The surface that this nanobody covered was a set of strands and their adjoining loops on a YegP family protein from Joostella, where exposed hydrophobic side chains lay among lysines, serines and asparagines. Every structure and outcome that follows was computed with a structural model, so the effects are plausible but have not been confirmed by measurement.

The target sequence was: MFKIFFNKKTNNFYFHLCNSDGKLIFISKNYSDKDDLDSDVNIIINNSIASYERKTTVDGKFYFIIKNNGGISIGKSGSYSSEAGMNNSINTIKNSIKKAIIKDLQ

The starting nanobody was: QVQLVQSGGGLVQAGGSLRLSCAASVRVDPIDILGWYRQAPGKQRELVADITWDDSINYADSGKGRFTISRDNAKNTVYLQMNRLKPEDTAVYYCHAFILGENVEDAWGQGTQVTVSS

Folding the sequences together gives this model.
């Protein structure tokens, strides 16, 4: 599920991605233009253009970054204690996340 | 989990400057959003400025052009430089950290009083 936010005090848009249990799993960068946010959301929904970069924290945990077709980071995942857990989350995003629940929050 | 210790603040005349500091405890996961909020008496806590993990900086309109946020990653410390202070900047200023690790951590500093006299 994508949750889209607008911060009126900074005039920035951003989104969160939550799993089916409502757990926050991914946070986006800030956007000054809603159209740029919408484009990057569509890139994530459309598996064929999104690029997933797998990374390791200093203490050996796993996380990923999603990049758009221009090679610009869209956002960053939370941490996983295993590579398998991270890969399952990536596969969930690729296979299960749809536009069906997009909620704009003030 | 993460602990935030603030310093700085105090009483200053209008037009003056103050620098706030907030030191974060040692972290395993990187801090994803680190910044400053303020709360005036009888008002809701509001964002002043923050820095995200990608080094993006965001300013609320109320302090834009007068306030500068910065971070020293070696010291795990965030700063708020406040220039040309106005009486309406009088508030308790809170440091805030948001970490998306395996779970969400949402932490606040103890607060620091800033009073701007006319």
């Amino acid at each position: 599920m994508f949750k889209i936010f607008f911060n009126k005090k900074t005039n920035n848009f951003y989104f969160h991605l939550c799993n089916s249990d409502g757990k926050l799993i991914f946070i986006s960068k800030n956007y000054s233009d809603k159209d740029d946010l919408d484009s990057d959301v569509n890139i994530i929904i459309n598996n064929s253009i999104a690029s997933y970069e797998r990374k390791t924290t200093v203490d050996g945990k796993f996380y990923f970054i999603i990049k758009n077709n221009g090679g610009i980071s869209i956002g960053k995942s939370g941490s996983y204690s295993s590579e398998a857990g991270m890969n399952n989350s990536i596969n969930t995003i690729k296979n299960s996340i749809k536009k069906a629940i997009i909620k704009d929050l003030q | 989990q993460v602990q935030l210790v603030q310093s700085g603040g105090g009483l200053v005349q209008a037009g003056g400057s103050l620098r706030l500091s907030c030191a974060a405890s040692v972290r395993v996961d990187p801090i994803d959003i680190l910044g400053w909020y303020r709360q005036a008496p009888g008002k809701q806590r509001e964002l002043v400025a923050d820095i995200t993990w990608d080094d993006s900086i965001n300013y609320a309109d109320s302090g834009k052009g007068r306030f500068t946020i910065s971070r020293d990653n070696a010291k795990n410390t965030v700063y708020l430089q406040m220039n040309r202070l106005k009486p309406e900047d009088t508030a308790v200023y809170y440091c805030h950290a948001f970490i998306l690790g395996e779970n969400v951590e949402d932490a606040w500093g103890q607060g620091t009083q800033v009073t701007v006299s006319s």

Residues are numbered sequentially along each chain, without an antibody numbering scheme. Each candidate was made from the best design so far and compared with it.

We begin in the binder's CDR3 with L100->G/N103->H, a far poorer predicted binder. L100 had rested against the target's L24, F26, I27, S77 and G78, while N103 only grazed its K23. The candidate had no reliable pose. Losing the leucine's hydrophobic contact was the likelier cause, though the edits came together.

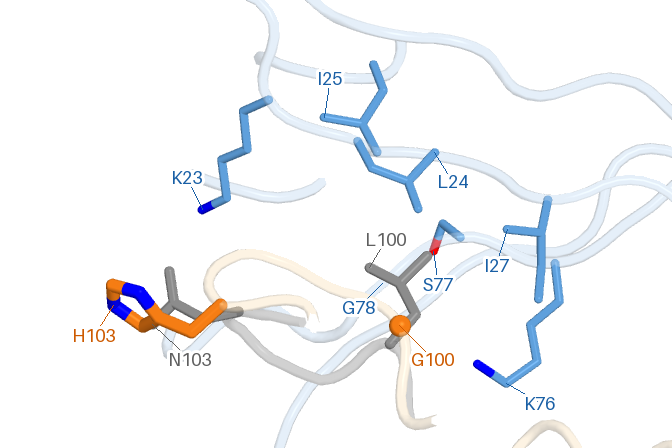
L100->G/N103->H laid onto the earlier pose near target K23, L24 and I27, with old side chains gray, new ones orange and target residues blue. Here and below, any dashes link polar atoms that lie close in one sampled model; the text counts only contacts that most of the models share.

In CDR1, D29->K was predicted to be severely damaging. The aspartate had hydrogen-bonded to target S79 while sitting near the like charge of target D59. Lysine might have relieved that repulsion, but no dependable pose emerged, perhaps because the target's positive K61 was also nearby.

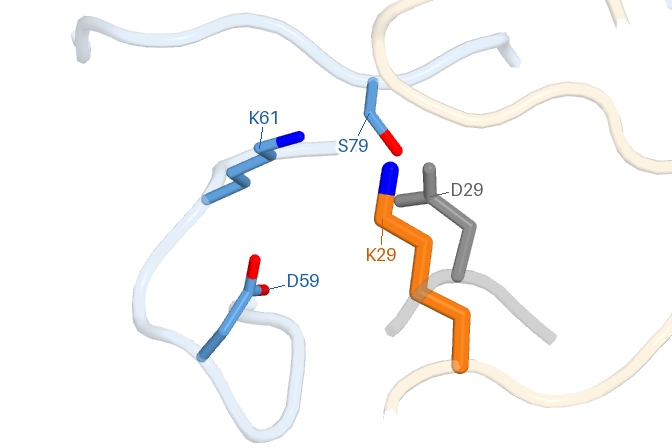
D29->K laid onto the earlier pose beside target D59, K61 and S79.

N58->L/D106->K outperformed the starting design in silico, and both edits were carried forward. In CDR2, N58 had touched target T10 and hydrogen-bonded to N12 and N30; leucine lay against all of them instead. CDR3 position 106 had no lasting contact with either side chain. Meanwhile, binder E102 gave up its salt bridge to target K61 and gained a backbone hydrogen bond with S79 and contact with Y80. Neither edit could be credited alone.

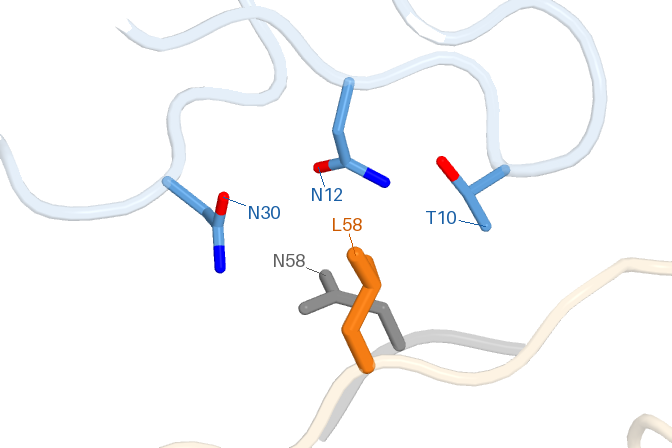
N58->L beside target T10, N12 and N30.

P30->G, in CDR1, gave a better predicted binder and was kept. Neither residue made steady contact with the target, although binder E102 regained target K61 and released its new contacts with S79 and Y80. Glycine may have let the loop settle more comfortably, but the contacts did not explain the gain.

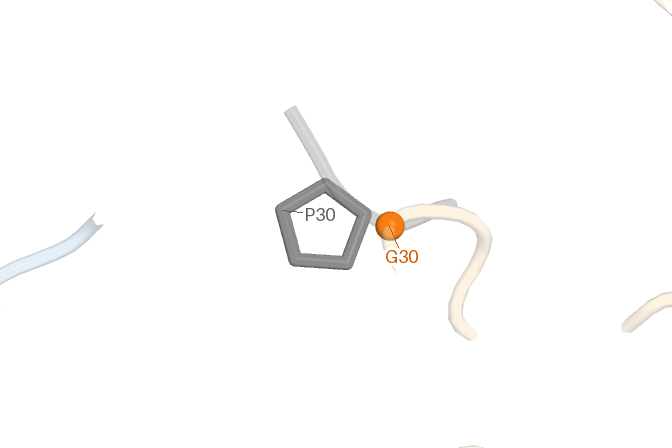
P30->G, with no target residue close enough to be drawn.

With L100->A, the design underperformed badly in silico and could not be placed with confidence. Here CDR3 position 100 changed alone. A methyl group presumably could not fill the space that leucine had occupied against target L24, F26 and I27.

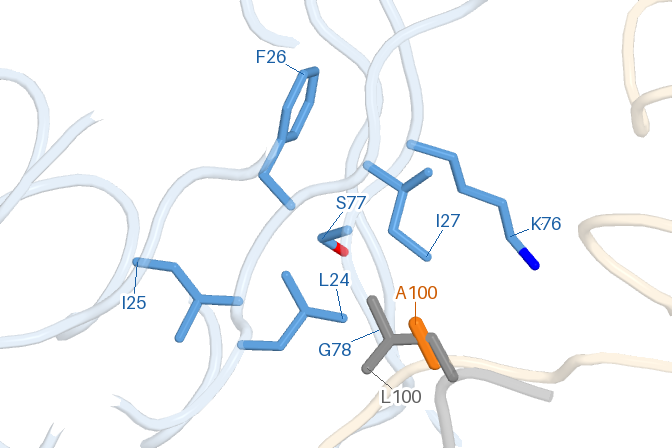
L100->A near target L24, F26, I27, S77 and G78.

L58->F was a much poorer predicted binder, again without a trustworthy pose. The CDR2 leucine had fitted against target T10, N12 and N30, and a rigid aromatic ring was probably too bulky for that small polar site.

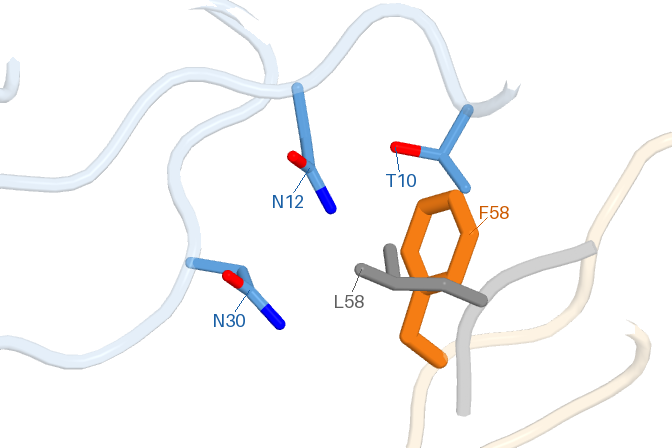
L58->F beside target T10, N12 and N30.

Elsewhere in CDR2, W53->Y was predicted to be damaging. Tryptophan had covered target I27, K29, G75 and K76. Tyrosine lost K29 while keeping the rest, and binder E102 again traded target K61 for contacts around S79 and Y80. The broader indole ring seemed better suited to lying across these strands.

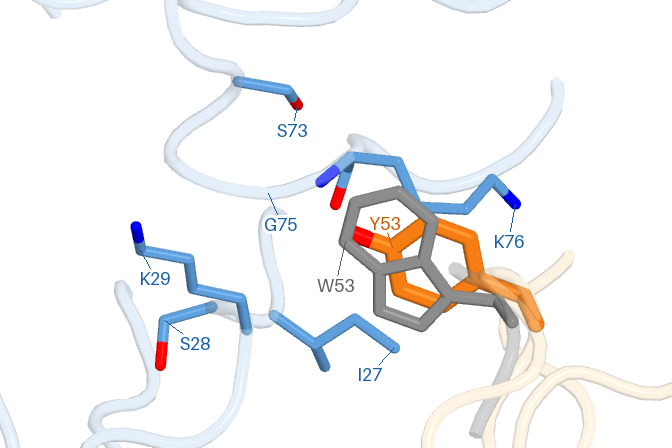
W53->Y among target I27, K29, G75 and K76.

The CDR3 pair F98->Y/L100->M underperformed by a wide margin in silico and yielded no convincing pose. F98 had leaned on target I27, which L100 also covered. The added hydroxyl or the unbranched, flexible methionine could have spoiled this hydrophobic fit, and the candidate could not distinguish between them.

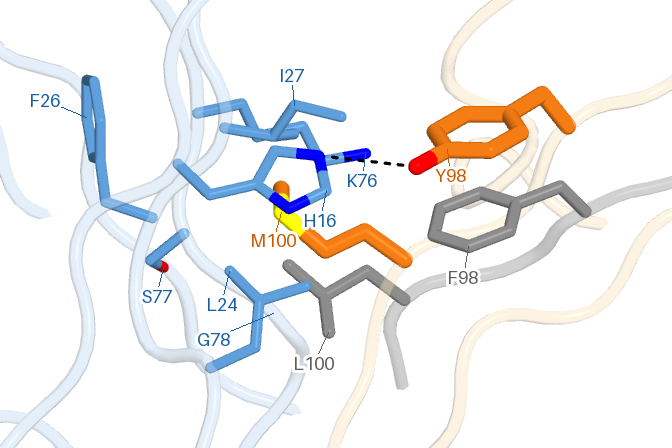
F98->Y/L100->M near target L24, F26 and I27.

E102->N was predicted to be tolerated, with no real change, and was not adopted. The CDR3 glutamate had formed a salt bridge with target K61, touched S79 and hydrogen-bonded to the backbone of S81. Asparagine retained only the bond from its own backbone to target K23, suggesting that those side-chain contacts were dispensable.

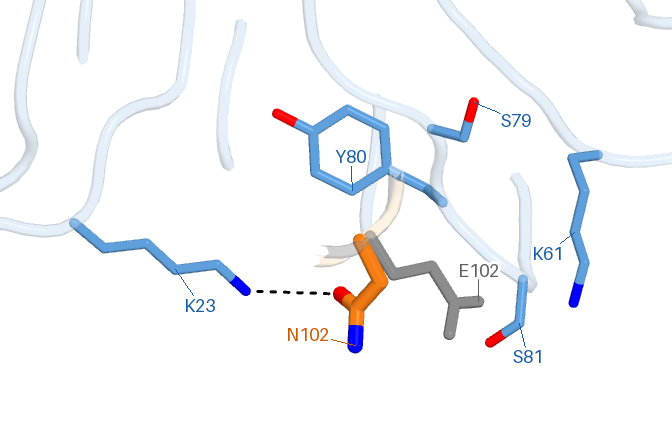
E102->N near target K23, K61, S79 and S81.

A far poorer predicted binder came from Y59->W in CDR2. Tyrosine had only brushed target K9 and T10, and tryptophan brushed T10 and N12. However, binder L58 lost target T10, and framework D61 lost its backbone hydrogen bond with target K9. The larger ring may have pushed its neighbours away from that target loop.

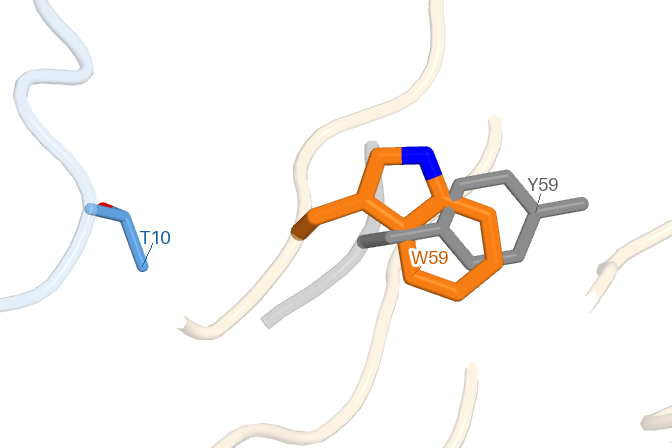
Y59->W beside target T10.

S56->G/L58->F, both in CDR2, was predicted to be highly damaging and left the pose uncertain. S56 had made only glancing contact with target N30, whereas L58 had sat against T10, N12 and N30. Phenylalanine had already done similar harm alone, and any flexibility from glycine did not make up for it.

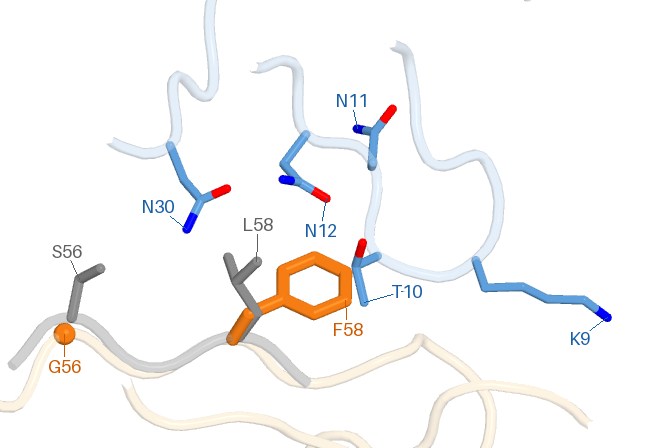
S56->G/L58->F laid onto the earlier pose near target T10, N12 and N30.

Back in CDR3, E102->W underperformed heavily in silico, with no reliable placement. Since asparagine had been tolerated, losing the salt bridge to target K61 was an unlikely explanation. More probably, tryptophan crowded the polar target loop from S79 to S81.

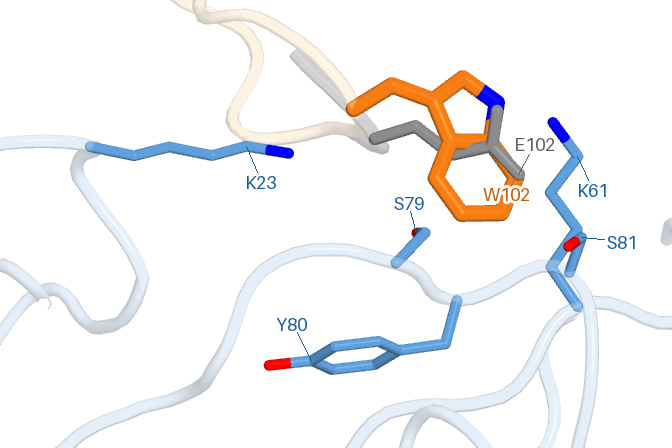
E102->W laid onto the earlier pose near target K61, S79, Y80 and S81.

T52->W was predicted to be advantageous and became the best design so far. The CDR2 threonine had scarcely reached target N30, but tryptophan lay against both N30 and Y14. Its neighbour W53 gained contact with target S28 and S73, plus a hydrogen bond to the S28 backbone, although framework L47 lost target T10. The large ring apparently covered unused surface and helped seat W53.

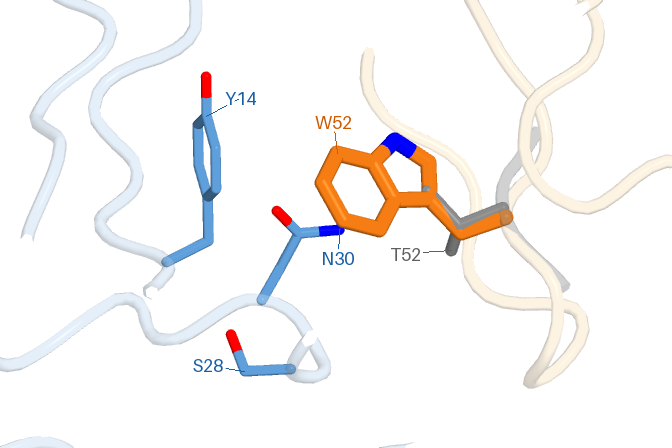
T52->W beside target Y14, S28 and N30.

The reversion L58->N performed about equally in silico, so leucine stayed. Asparagine touched only target T10, giving up N12 and N30, while framework L47 regained T10. With W52 present, at least, this CDR2 position appeared to depend more on modest size than on hydrophobicity.

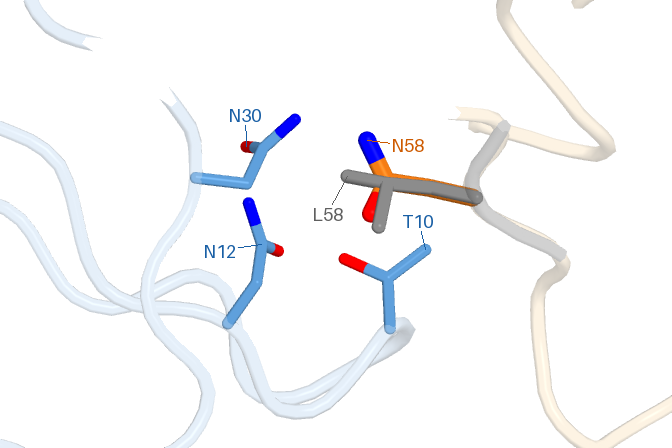
L58->N beside target T10, N12 and N30.

W52->Y made a poorer predicted binder. Tyrosine kept target N30 but no longer reached Y14. Binder W53 lost its S28 hydrogen bond and S73 contact, and CDR1's D32 lost target I27. New CDR3 contacts with target S79 and Y80 did not compensate, which suggested that tryptophan's full reach mattered.

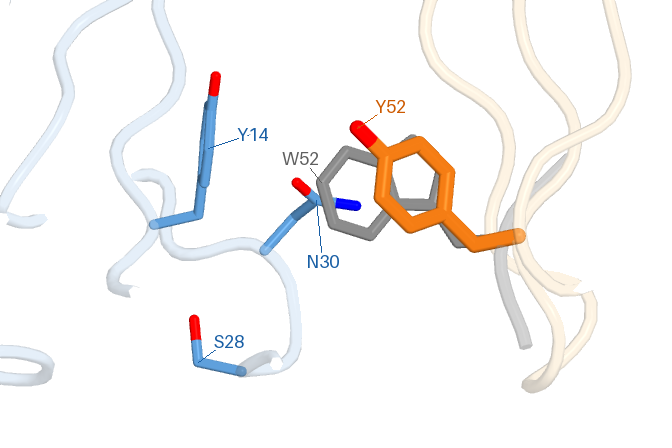
W52->Y beside target Y14, S28 and N30.

In CDR3, V104->Y was predicted to be very damaging, and no credible pose was found. Valine had made a compact hydrophobic contact with target L24, where a long aromatic side chain probably had too little room.

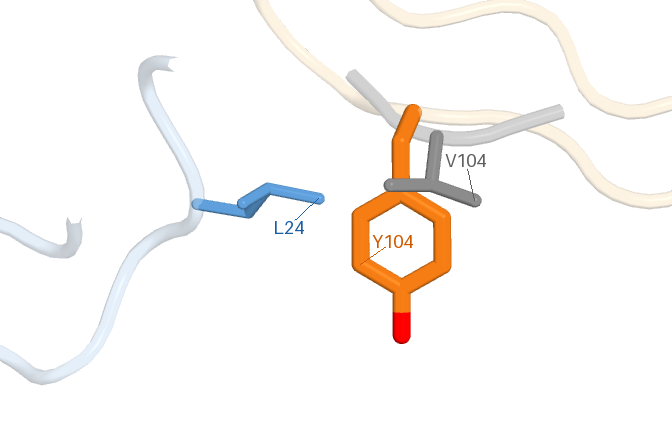
V104->Y beside target L24.

Y59->H was neither a better nor a poorer predicted binder and was not retained. Like tyrosine, histidine just skimmed target K9 and T10. This CDR2 position seemed to accept a single ring where tryptophan's fused rings had been disruptive.

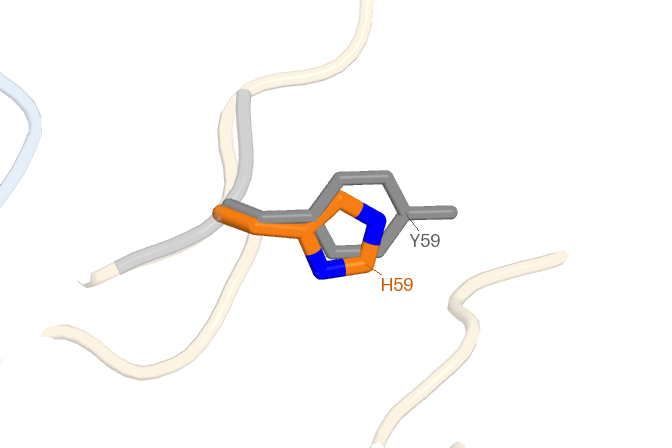
Y59->H, with no target residue close enough to be drawn.

D54->E, also in CDR2, was predicted to be neutral and was left out. Aspartate had hardly touched target K29. The longer glutamate rested against it and hydrogen-bonded to the backbone of target N30, but these added contacts brought no computed benefit.

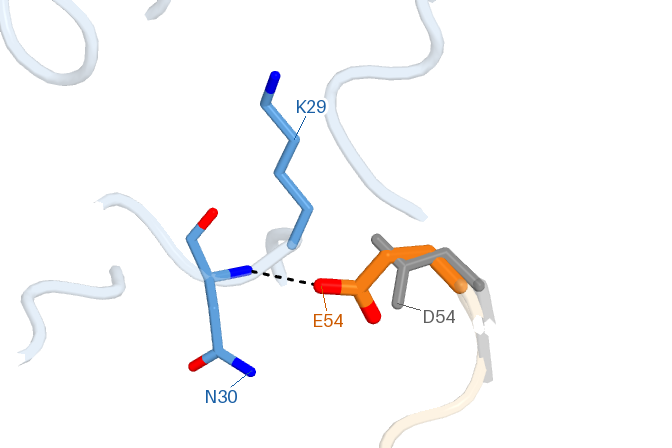
D54->E beside target K29 and N30.

The best design overall carried P30->G/T52->W/N58->L/D106->K. It was a far better predicted binder than the start, with a confidently modelled interface.

Its sequence was: QVQLVQSGGGLVQAGGSLRLSCAASVRVDGIDILGWYRQAPGKQRELVADIWWDDSILYADSGKGRFTISRDNAKNTVYLQMNRLKPEDTAVYYCHAFILGENVEKAWGQGTQVTVSS

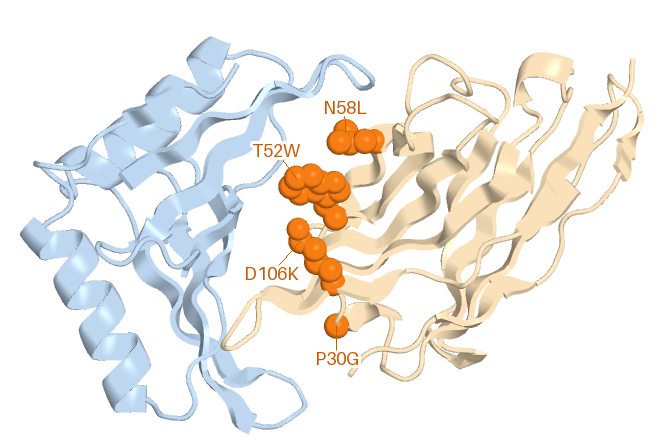
The final complex, with the target pale blue, the binder pale orange and side chains that differ from the start as orange spheres.

So what did this target want? The predictions favored a hydrophobic CDR3 over target L24, F26 and I27, with leucine at 100, supported by F98 and a compact V104. In CDR2 they favored tryptophan at both 52 and 53, the former reaching target Y14 and the latter spanning I27 to K29 and S73 to K76. Position 58 suited leucine or asparagine, and 30 did better with glycine than proline.

Around that core, binder D32 and E46 formed modelled salt bridges with target K76 and K9, and the backbones of binder D61 and G101 bonded to target K9 and S79, although none of these residues was edited. The predictions argued against shrinking L100, placing lysine at 29, replacing either CDR2 tryptophan with tyrosine, or adding aromatic bulk at 58, 59, 102 or 104. Among the positions tried, the large rings were favored only at 52 and 53, where they could lie across the target's strands.